# Recognition of a mixed polar and nonpolar surface by a helical minibinder

A surface that intersperses aliphatic and aromatic side chains with amides and charges poses a double problem: a partner must cover the nonpolar parts without stranding polar groups away from water. Such was the largely helical site considered here, on an AraC-type DNA-binding domain-containing protein from Shewanella.

Target sequence: MLFSHTLQIVGAQEKAPFHCHNSAQLVYVHIGCQVIYTRTNSILALAGQLIWLPPNVEHKAEGLKHSTLSLMYSTDADMMNLGDSICSLELTPLIIQIMSMKKNGLLPHDSQAQLHYDWVLKDQIARTSPSASMMASKGELDRRLLPVINALTKVPNIKIQLDEYAETCGASTRTLNRLFKQHFQCSFRDVRSRVVMEKAKQLQRDGQKATQIAFELGYASLSAYSAAFHAYRRTTDETLA

Starting minibinder, 71 residues: SAKKLLKSLIYVLPNFLKQLIELIKEFKDSSDSMSDESKEKQKKLIKGYKALIKYHIEILKKAYERFKKSN

This is the structural model for those sequences.
Amino acid sequence: MLFSHTLQIVGAQEKAPFHCHNSAQLVYVHIGCQVIYTRTNSILALAGQLIWLPPNVEHKAEGLKHSTLSLMYSTDADMMNLGDSICSLELTPLIIQIMSMKKNGLLPHDSQAQLHYDWVLKDQIARTSPSASMMASKGELDRRLLPVINALTKVPNIKIQLDEYAETCGASTRTLNRLFKQHFQCSFRDVRSRVVMEKAKQLQRDGQKATQIAFELGYASLSAYSAAFHAYRRTTDETLA
Amino acid sequence: SAKKLLKSLIYVLPNFLKQLIELIKEFKDSSDSMSDESKEKQKKLIKGYKALIKYHIEILKKAYERFKKSN
Repeated sequence: MLFSHTLQIVGAQEKAPFHCHNSAQLVYVHIGCQVIYTRTNSILALAGQLIWLPPNVEHKAEGLKHSTLSLMYSTDADMMNLGDSICSLELTPLIIQIMSMKKNGLLPHDSQAQLHYDWVLKDQIARTSPSASMMASKGELDRRLLPVINALTKVPNIKIQLDEYAETCGASTRTLNRLFKQHFQCSFRDVRSRVVMEKAKQLQRDGQKATQIAFELGYASLSAYSAAFHAYRRTTDETLA
Repeated sequence: SAKKLLKSLIYVLPNFLKQLIELIKEFKDSSDSMSDESKEKQKKLIKGYKALIKYHIEILKKAYERFKKSN
């Protein structure tokens, strides 16, 4: 087996202490959302994202909502050397399918067959690059941001407004916008767009029609959605190129 | 659901096939210049993709039979 794999179901809970290990780690978020903290950064891991953690980097994780995760560990030389820092990896259709099969218990039970799936998974990961859509924060996220981030990631919707969450977050809208700029170097509106557009990418890969995606994500029209989605893909494709 | 599983398996299978064909072509074109270690690694990978395609087809057949019986 190239990867150990554990399916983990987590709720919102107290943060575990920082820990590290000699293996590289992959975290795939099937459902929900995780914040992964290192000593210097945090990363918002959205559903449908694959996060790679280098070996020997101290980290901890916090579930914002009820989440279903695949936790994978590897000491394979290539998996240990994907980069110098925590990153989100761009996905292929084959990676997505293998992760879905691991979650749903659809892989063959035979250990040799599971090894074949691991070889293909490794090959597919080697064909990807760090995702341009990764939402890494400088330092630990201010906890006042978590209620609005949690609401947005639970049901991504372009109509979510920051002022609706000011009291719940315990901060003014002005303060919350400042915190978004400090942590993400962009506005709440930009973070909302990234979360919504990453969900759109997932729904498109799952085969949903653009009209259904536009309606689910709260766009007023198919044209408004399509313009936003194509602009988003152009930006992320240029960064990857 | 069985319908969603069928749809997913059907859509992804061409991607597996495309990748396998590319790997076989790459091996055929480059094998004379590869080290023995690299050849063995590539052969294992080709075997892995072939096995995955076979497993996917078997799962697809079983899912289709269940869907057909329930309708």

All structures and binding changes were computed, and none was measured in the laboratory.

Initially, the binder's first helix lay against target Pro93, Leu94, Gln97 and Arg127, while its second ran along the target helix from Ala113 to Gln124. Each variant was made by mutating the baseline, the best binder up to that point, and was judged against it.

## The second helix and the target loop

Leu52→Phe enlarged a binder residue that nestled against target His116, Tyr117 and Val120. The prediction was a large loss for binding, and the leucine stayed. The variant could not be placed on the target with confidence, so a poor fit of the broad, rigid ring was only an inference.

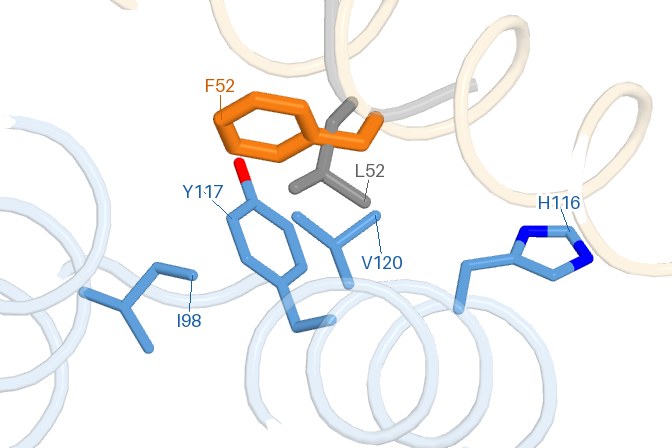
Leu52→Phe laid onto the earlier pose, with the old side chain gray, the new one orange, and target Ile98, His116, Tyr117 and Val120 blue. Throughout, dashed lines are the polar contacts of just the one model drawn; the description keeps to bonds found in a majority of the models.

Ile59→Arg replaced a side chain that only grazed target Met101 and Leu106. The change was predicted to enhance affinity, and this variant became the baseline. The arginine formed hydrogen bonds to target Tyr117 and the backbone of target Leu106, and the pose shifted, bringing binder Phe16 against target Tyr117 and Val120. A long hydrogen-bond donor probably suited this loop, where isoleucine had nothing to offer a backbone carbonyl.

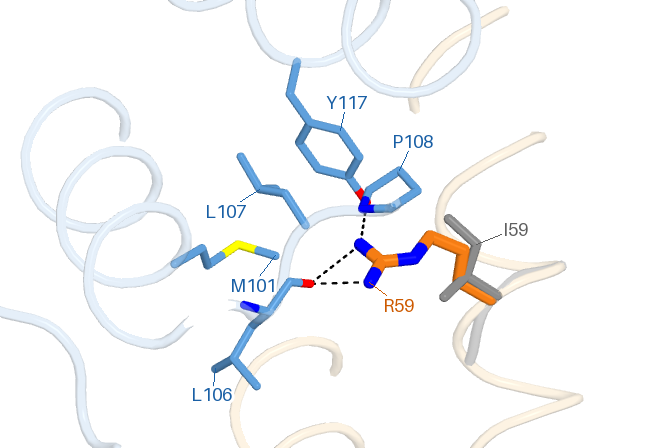
Ile59→Arg near target Met101, Leu106 and Tyr117, with the old binder laid onto the new pose.

## The rim of the interface

Lys41→Phe altered a second-helix residue that had no lasting contact with the target. The variant was computed to rank far below the baseline and was dropped. The ring met target Trp119, but binder Phe16 left target Val120, and binder Gln19 left target Arg127. The local gain may have come at the expense of the first helix.

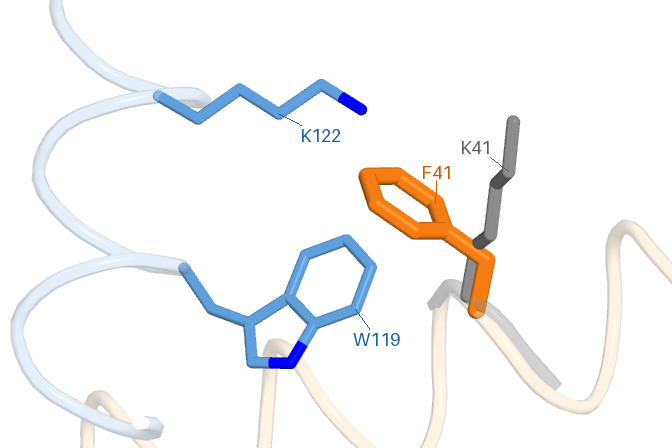
Lys41→Phe near target Trp119 and Lys122, with the old binder laid onto the new pose.

Lys4→Phe made the same exchange early in the first helix, where the lysine also lacked a regular partner. Grafting it onto the baseline greatly loosened the predicted grip, and it was not kept. The phenylalanine reached target Asn104 and Leu106, while the second helix gave up contacts with target His116 and Trp119, which perhaps mattered more.

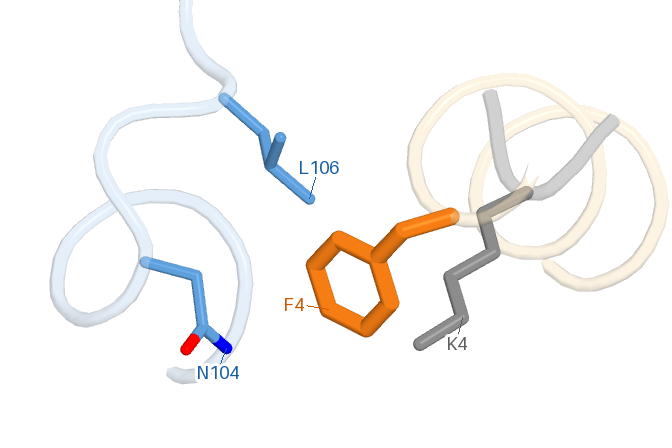
Lys4→Phe beside target Asn104 and Leu106.

Ser8→Gln + Val12→Leu lengthened a serine that brushed target Leu106 and a valine that rested on target Gln97. The pair was predicted to be detrimental to binding and was set aside. The glutamine hydrogen-bonded to target Ser100 and the leucine reached target Met101, but binder Tyr49 and Tyr55 lost some packing. Extra bulk on one helix may have unseated the other, although neither mutation was tested alone.

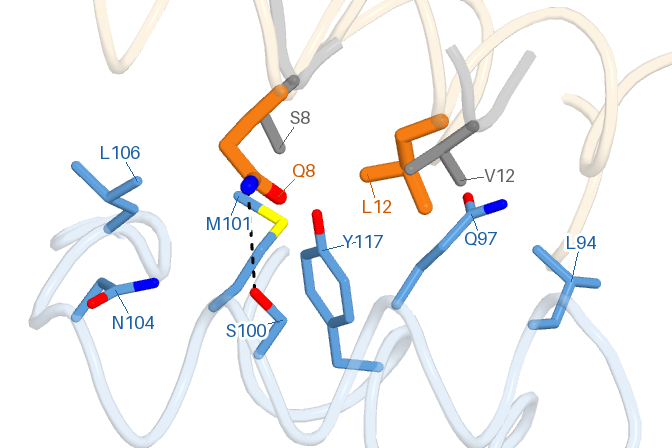
Ser8→Gln + Val12→Leu with target Gln97, Ser100, Met101 and Leu106.

Tyr11→Lys exchanged a ring in glancing contact with target Gln97 for a flexible cation. Predicted binding held, and the baseline stood. The lysine remained just as marginal, suggesting that the ring had contributed little.

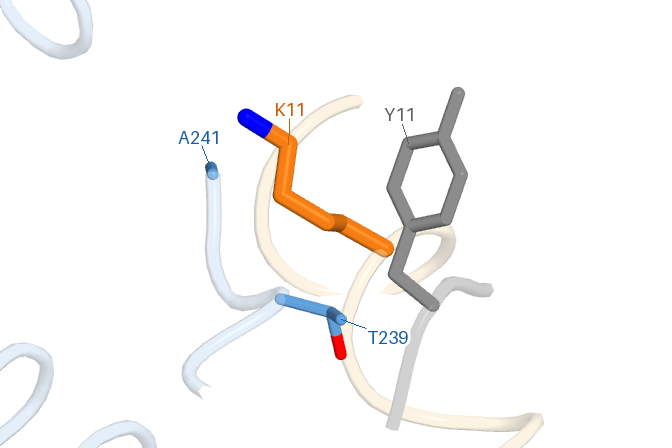
Tyr11→Lys with target Thr239 and Ala241.

## The surface around target Trp119 and Asp123

Tyr11→His + Leu45→Ile changed that same tyrosine together with a leucine lying on target Trp119 and Asp123. The outcome was a large computed loss, and neither mutation was retained. The histidine had no persistent partner, the isoleucine kept both of leucine's, and binder Phe16 lost target Val120. These modest differences did not explain so large an effect.

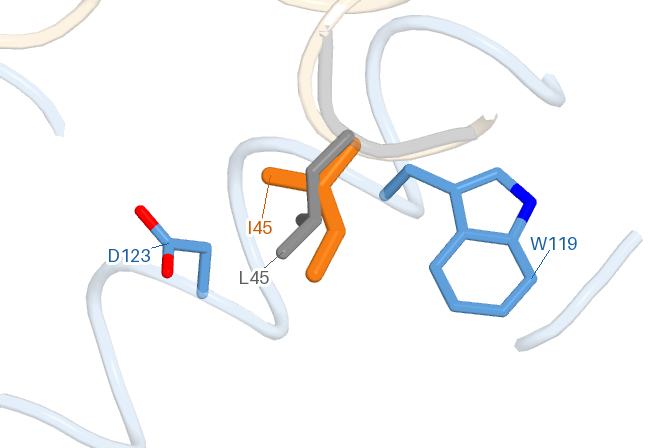
Leu45→Ile at target Trp119 and Asp123, with the old binder laid onto the new pose.

Leu23→Thr + Gly48→His altered residues that scarcely reached target Arg127 and Trp119, respectively. In the modelled complex the pair was affinity-enhancing, and both mutations joined Arg59 in a new baseline. The histidine lay against target His116 and Trp119 and hydrogen-bonded to the former, while the threonine made only light contacts. The pose shifted, and binder Phe16 gained target Gln97 and Ile98. A polar ring plausibly filled the space left by glycine, but the smaller residue at position 23 may also have helped, so the credit belonged to the pair.

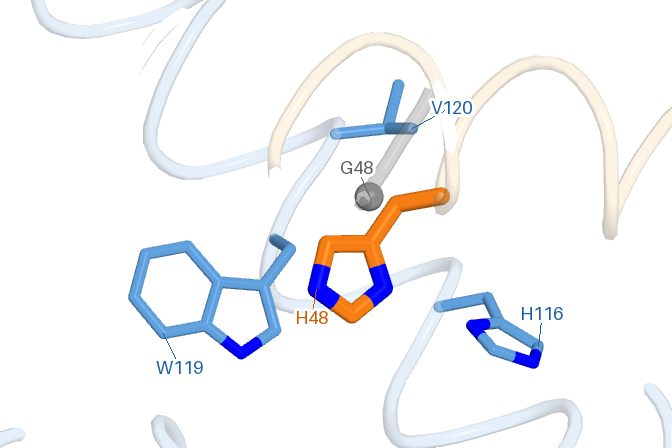
Gly48→His with target His116, Trp119 and Val120.

Lys41→Phe was repeated on this baseline, where the lysine still had no stable partner. The variant was predicted to rank alongside the baseline and was not adopted. The ring again found target Trp119, now without costing other contacts. Its effect apparently depended on the surrounding design, but in neither setting did it help.

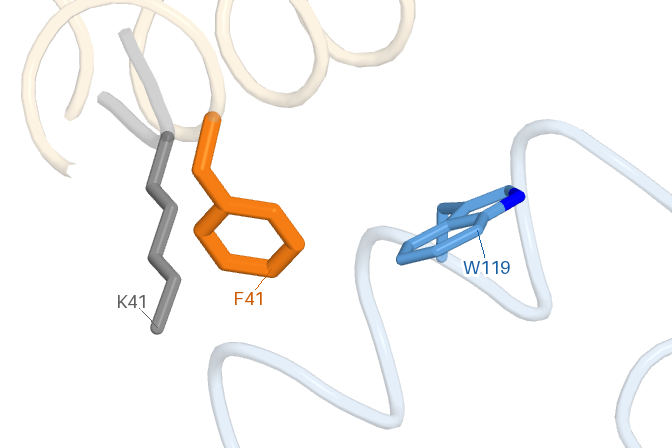
Lys41→Phe beside target Trp119.

## The central patch and its flanks

Leu52→Phe was also repeated, with the leucine still seated on target His116, Tyr117 and Val120. The graft greatly weakened the modelled grip and was discarded. The ring kept those neighbors, but the binder moved, and its Phe16 lost target Gln97 and Met101. Accommodating the larger residue seemed to disturb packing on the other helix.

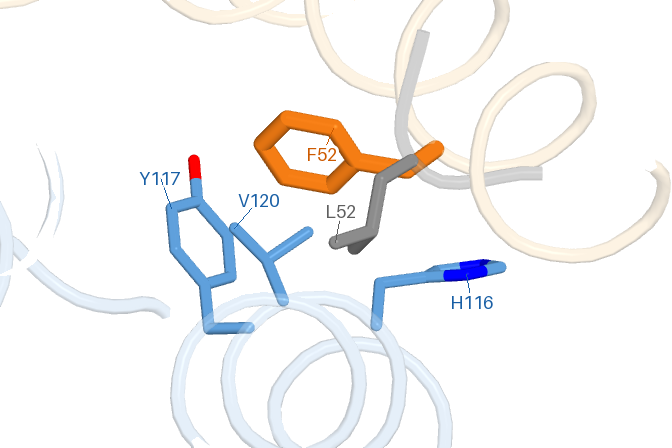
Leu52→Phe at target His116, Tyr117 and Val120, with the old binder laid onto the new pose.

Leu45→Ala + Ala51→Gly trimmed residues that touched target Asp123 and His116, respectively. The combination was predicted to be strongly detrimental, leaving the baseline in place. The new alanine still reached target Asp123, but the glycine hardly met target His116, and binder His56 lost its packing against target Tyr117. Reduced nonpolar burial or the flexibility of glycine could have been responsible.

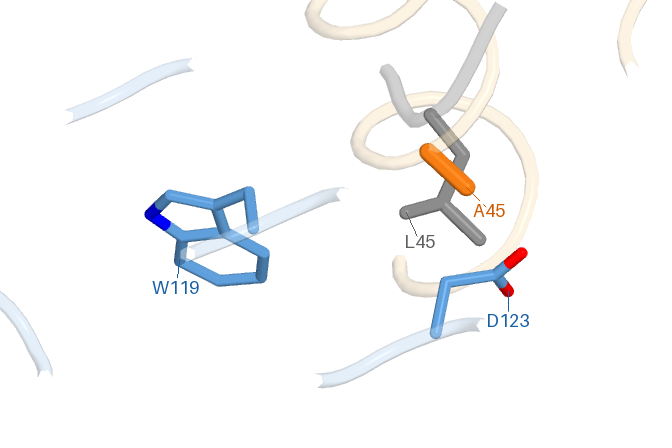
Leu45→Ala with target Trp119 and Asp123.

Tyr11→Lys was tried again, with the tyrosine now just skimming target Asp206. Computed binding held steady, and the mutation was not carried forward. The lysine made no sustained contact, consistent with a peripheral position.

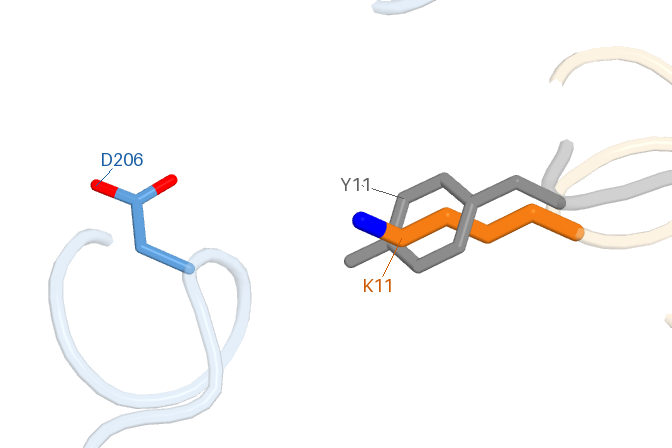
Tyr11→Lys near target Asp206.

Lys41→Phe + Leu52→Phe replaced both the unengaged lysine and the leucine on target His116, Tyr117 and Val120. This was a predicted loss for binding, and the baseline remained. Binder Phe41 met target Trp119 and binder Phe52 extended to target Pro108, yet binder Phe16 and His56 both lost packing with target Tyr117. The added contacts apparently failed to repay that disruption.

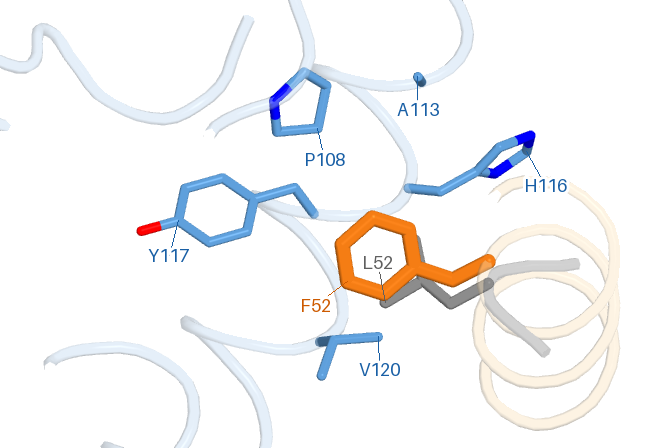
Leu52→Phe among target Pro108, His116, Tyr117 and Val120.

Gln19→Asn + Leu45→Val shortened a glutamine lying on target Pro93 and Leu94 and the leucine on target Asp123. The variant was modelled as affinity-neutral and was not taken up. The asparagine kept target Leu94 and hydrogen-bonded to target Gln97, while the valine contacted target Trp119 and Asp123. Either both were tolerated, or one offset the other.

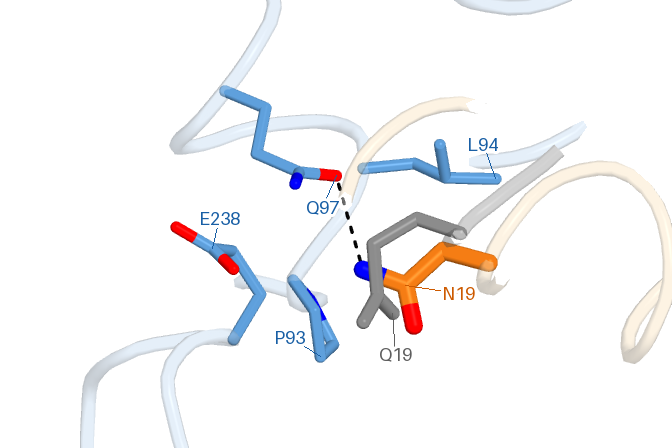
Gln19→Asn with target Pro93, Leu94 and Gln97.

Ala51→Gly, on its own, removed the methyl group resting on target His116. The variant was expected to rank level with the baseline, which was retained. Contact with that histidine faded, while binder His48 picked up target Leu115. The methyl thus seemed dispensable, which pointed to Leu45→Ala, alone or in concert with the glycine, as the source of that pair's earlier loss.

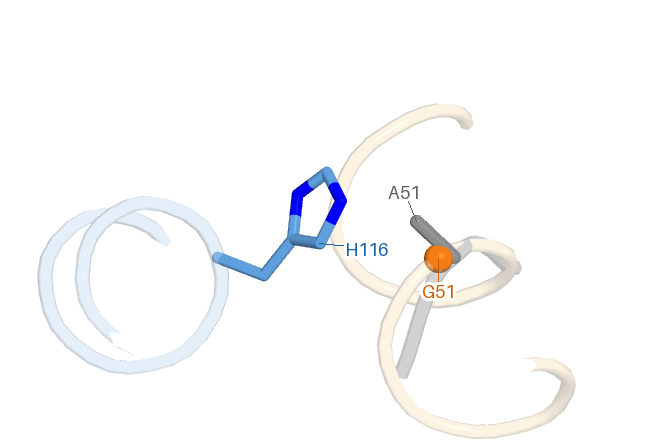
Ala51→Gly beside target His116.

Phe27→Tyr + Leu45→Ala added a hydroxyl to a ring at the fringe of target Asp123 and Arg127, and cut back the leucine on that aspartate. The pair was computed to be very harmful to binding and was rejected. The tyrosine found no steady partner, and although the alanine still touched the aspartate, the pose shifted and binder Phe16 left target Gln97 and Ile98. Alanine again looked too small for position 45, though the tyrosine may have contributed.

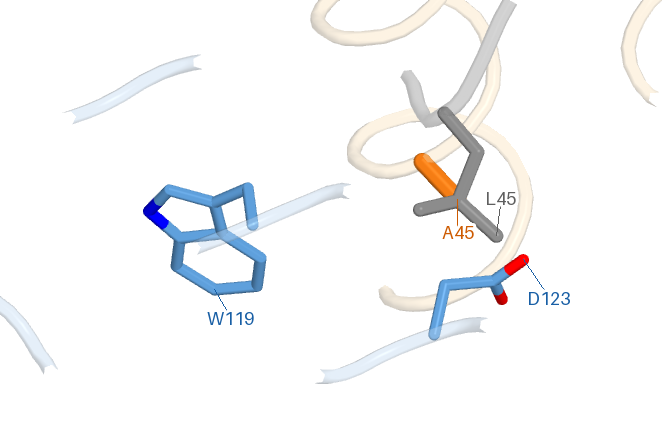
Leu45→Ala opposite target Trp119 and Asp123.

Leu52→Tyr put a phenol in place of the leucine held by target His116, Tyr117 and Val120. The mutation was predicted to be strongly detrimental and was not kept. The tyrosine left target His116 and reached target Leu94 and Ile98, while in the altered pose binder Phe16 lost target Gln97 and Ile98. As with phenylalanine, aromatic bulk here probably interfered with the seating of Phe16.

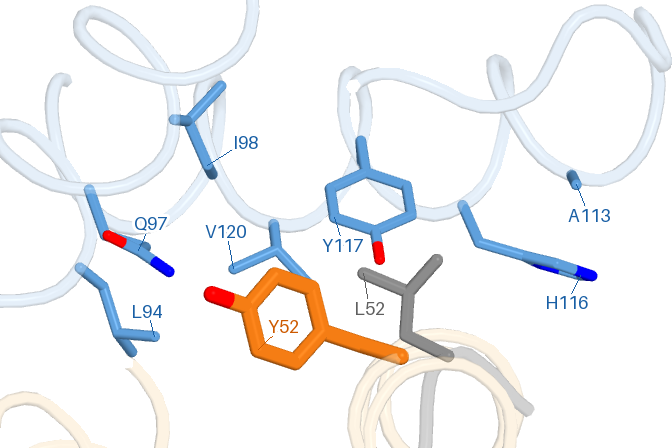
Leu52→Tyr among target Leu94, Ile98, His116, Tyr117 and Val120.

## The interface as a whole

The best design carried Leu23→Thr + Gly48→His + Ile59→Arg. It was predicted to bind far better than the starting minibinder, and its interface was modelled with confidence.

Final sequence: SAKKLLKSLIYVLPNFLKQLIETIKEFKDSSDSMSDESKEKQKKLIKHYKALIKYHIERLKKAYERFKKSN

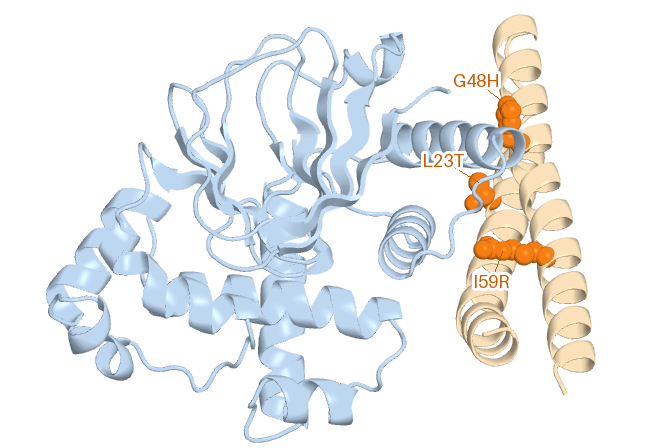
The final complex, with the target pale blue, the binder pale orange and the side chains that differ from the start as orange spheres.

The predictions favored a nonpolar center bordered by hydrogen bonds. At the center, binder position 52 was best served by leucine against target His116, Tyr117 and Val120, while the ring of binder Phe16 covered target Leu94, Gln97, Ile98, Met101 and Tyr117. At the border, they favored arginine at binder position 59, donating to the backbone of target Leu106, and histidine at 48 against target His116 and Trp119, accompanied by threonine at 23. Binder Tyr49 hydrogen-bonded to target Asp123 and Gln124, binder His56 did so to target Tyr117, and binder Glu26 formed a salt bridge with target Arg127, although these residues, like Phe16, were never varied.

Binder position 45 appeared to prefer leucine: valine was tolerated in one pair, whereas the pairs containing alanine or isoleucine fared much worse. Lysine at 11 and glycine at 51 were each acceptable. The predictions argued against aromatic residues at 52, phenylalanine at 4 and joint enlargement of 8 and 12, and found no benefit in phenylalanine at 41. On this surface, added bulk did not pay when it disturbed the packing already in place without improving the fit as a whole.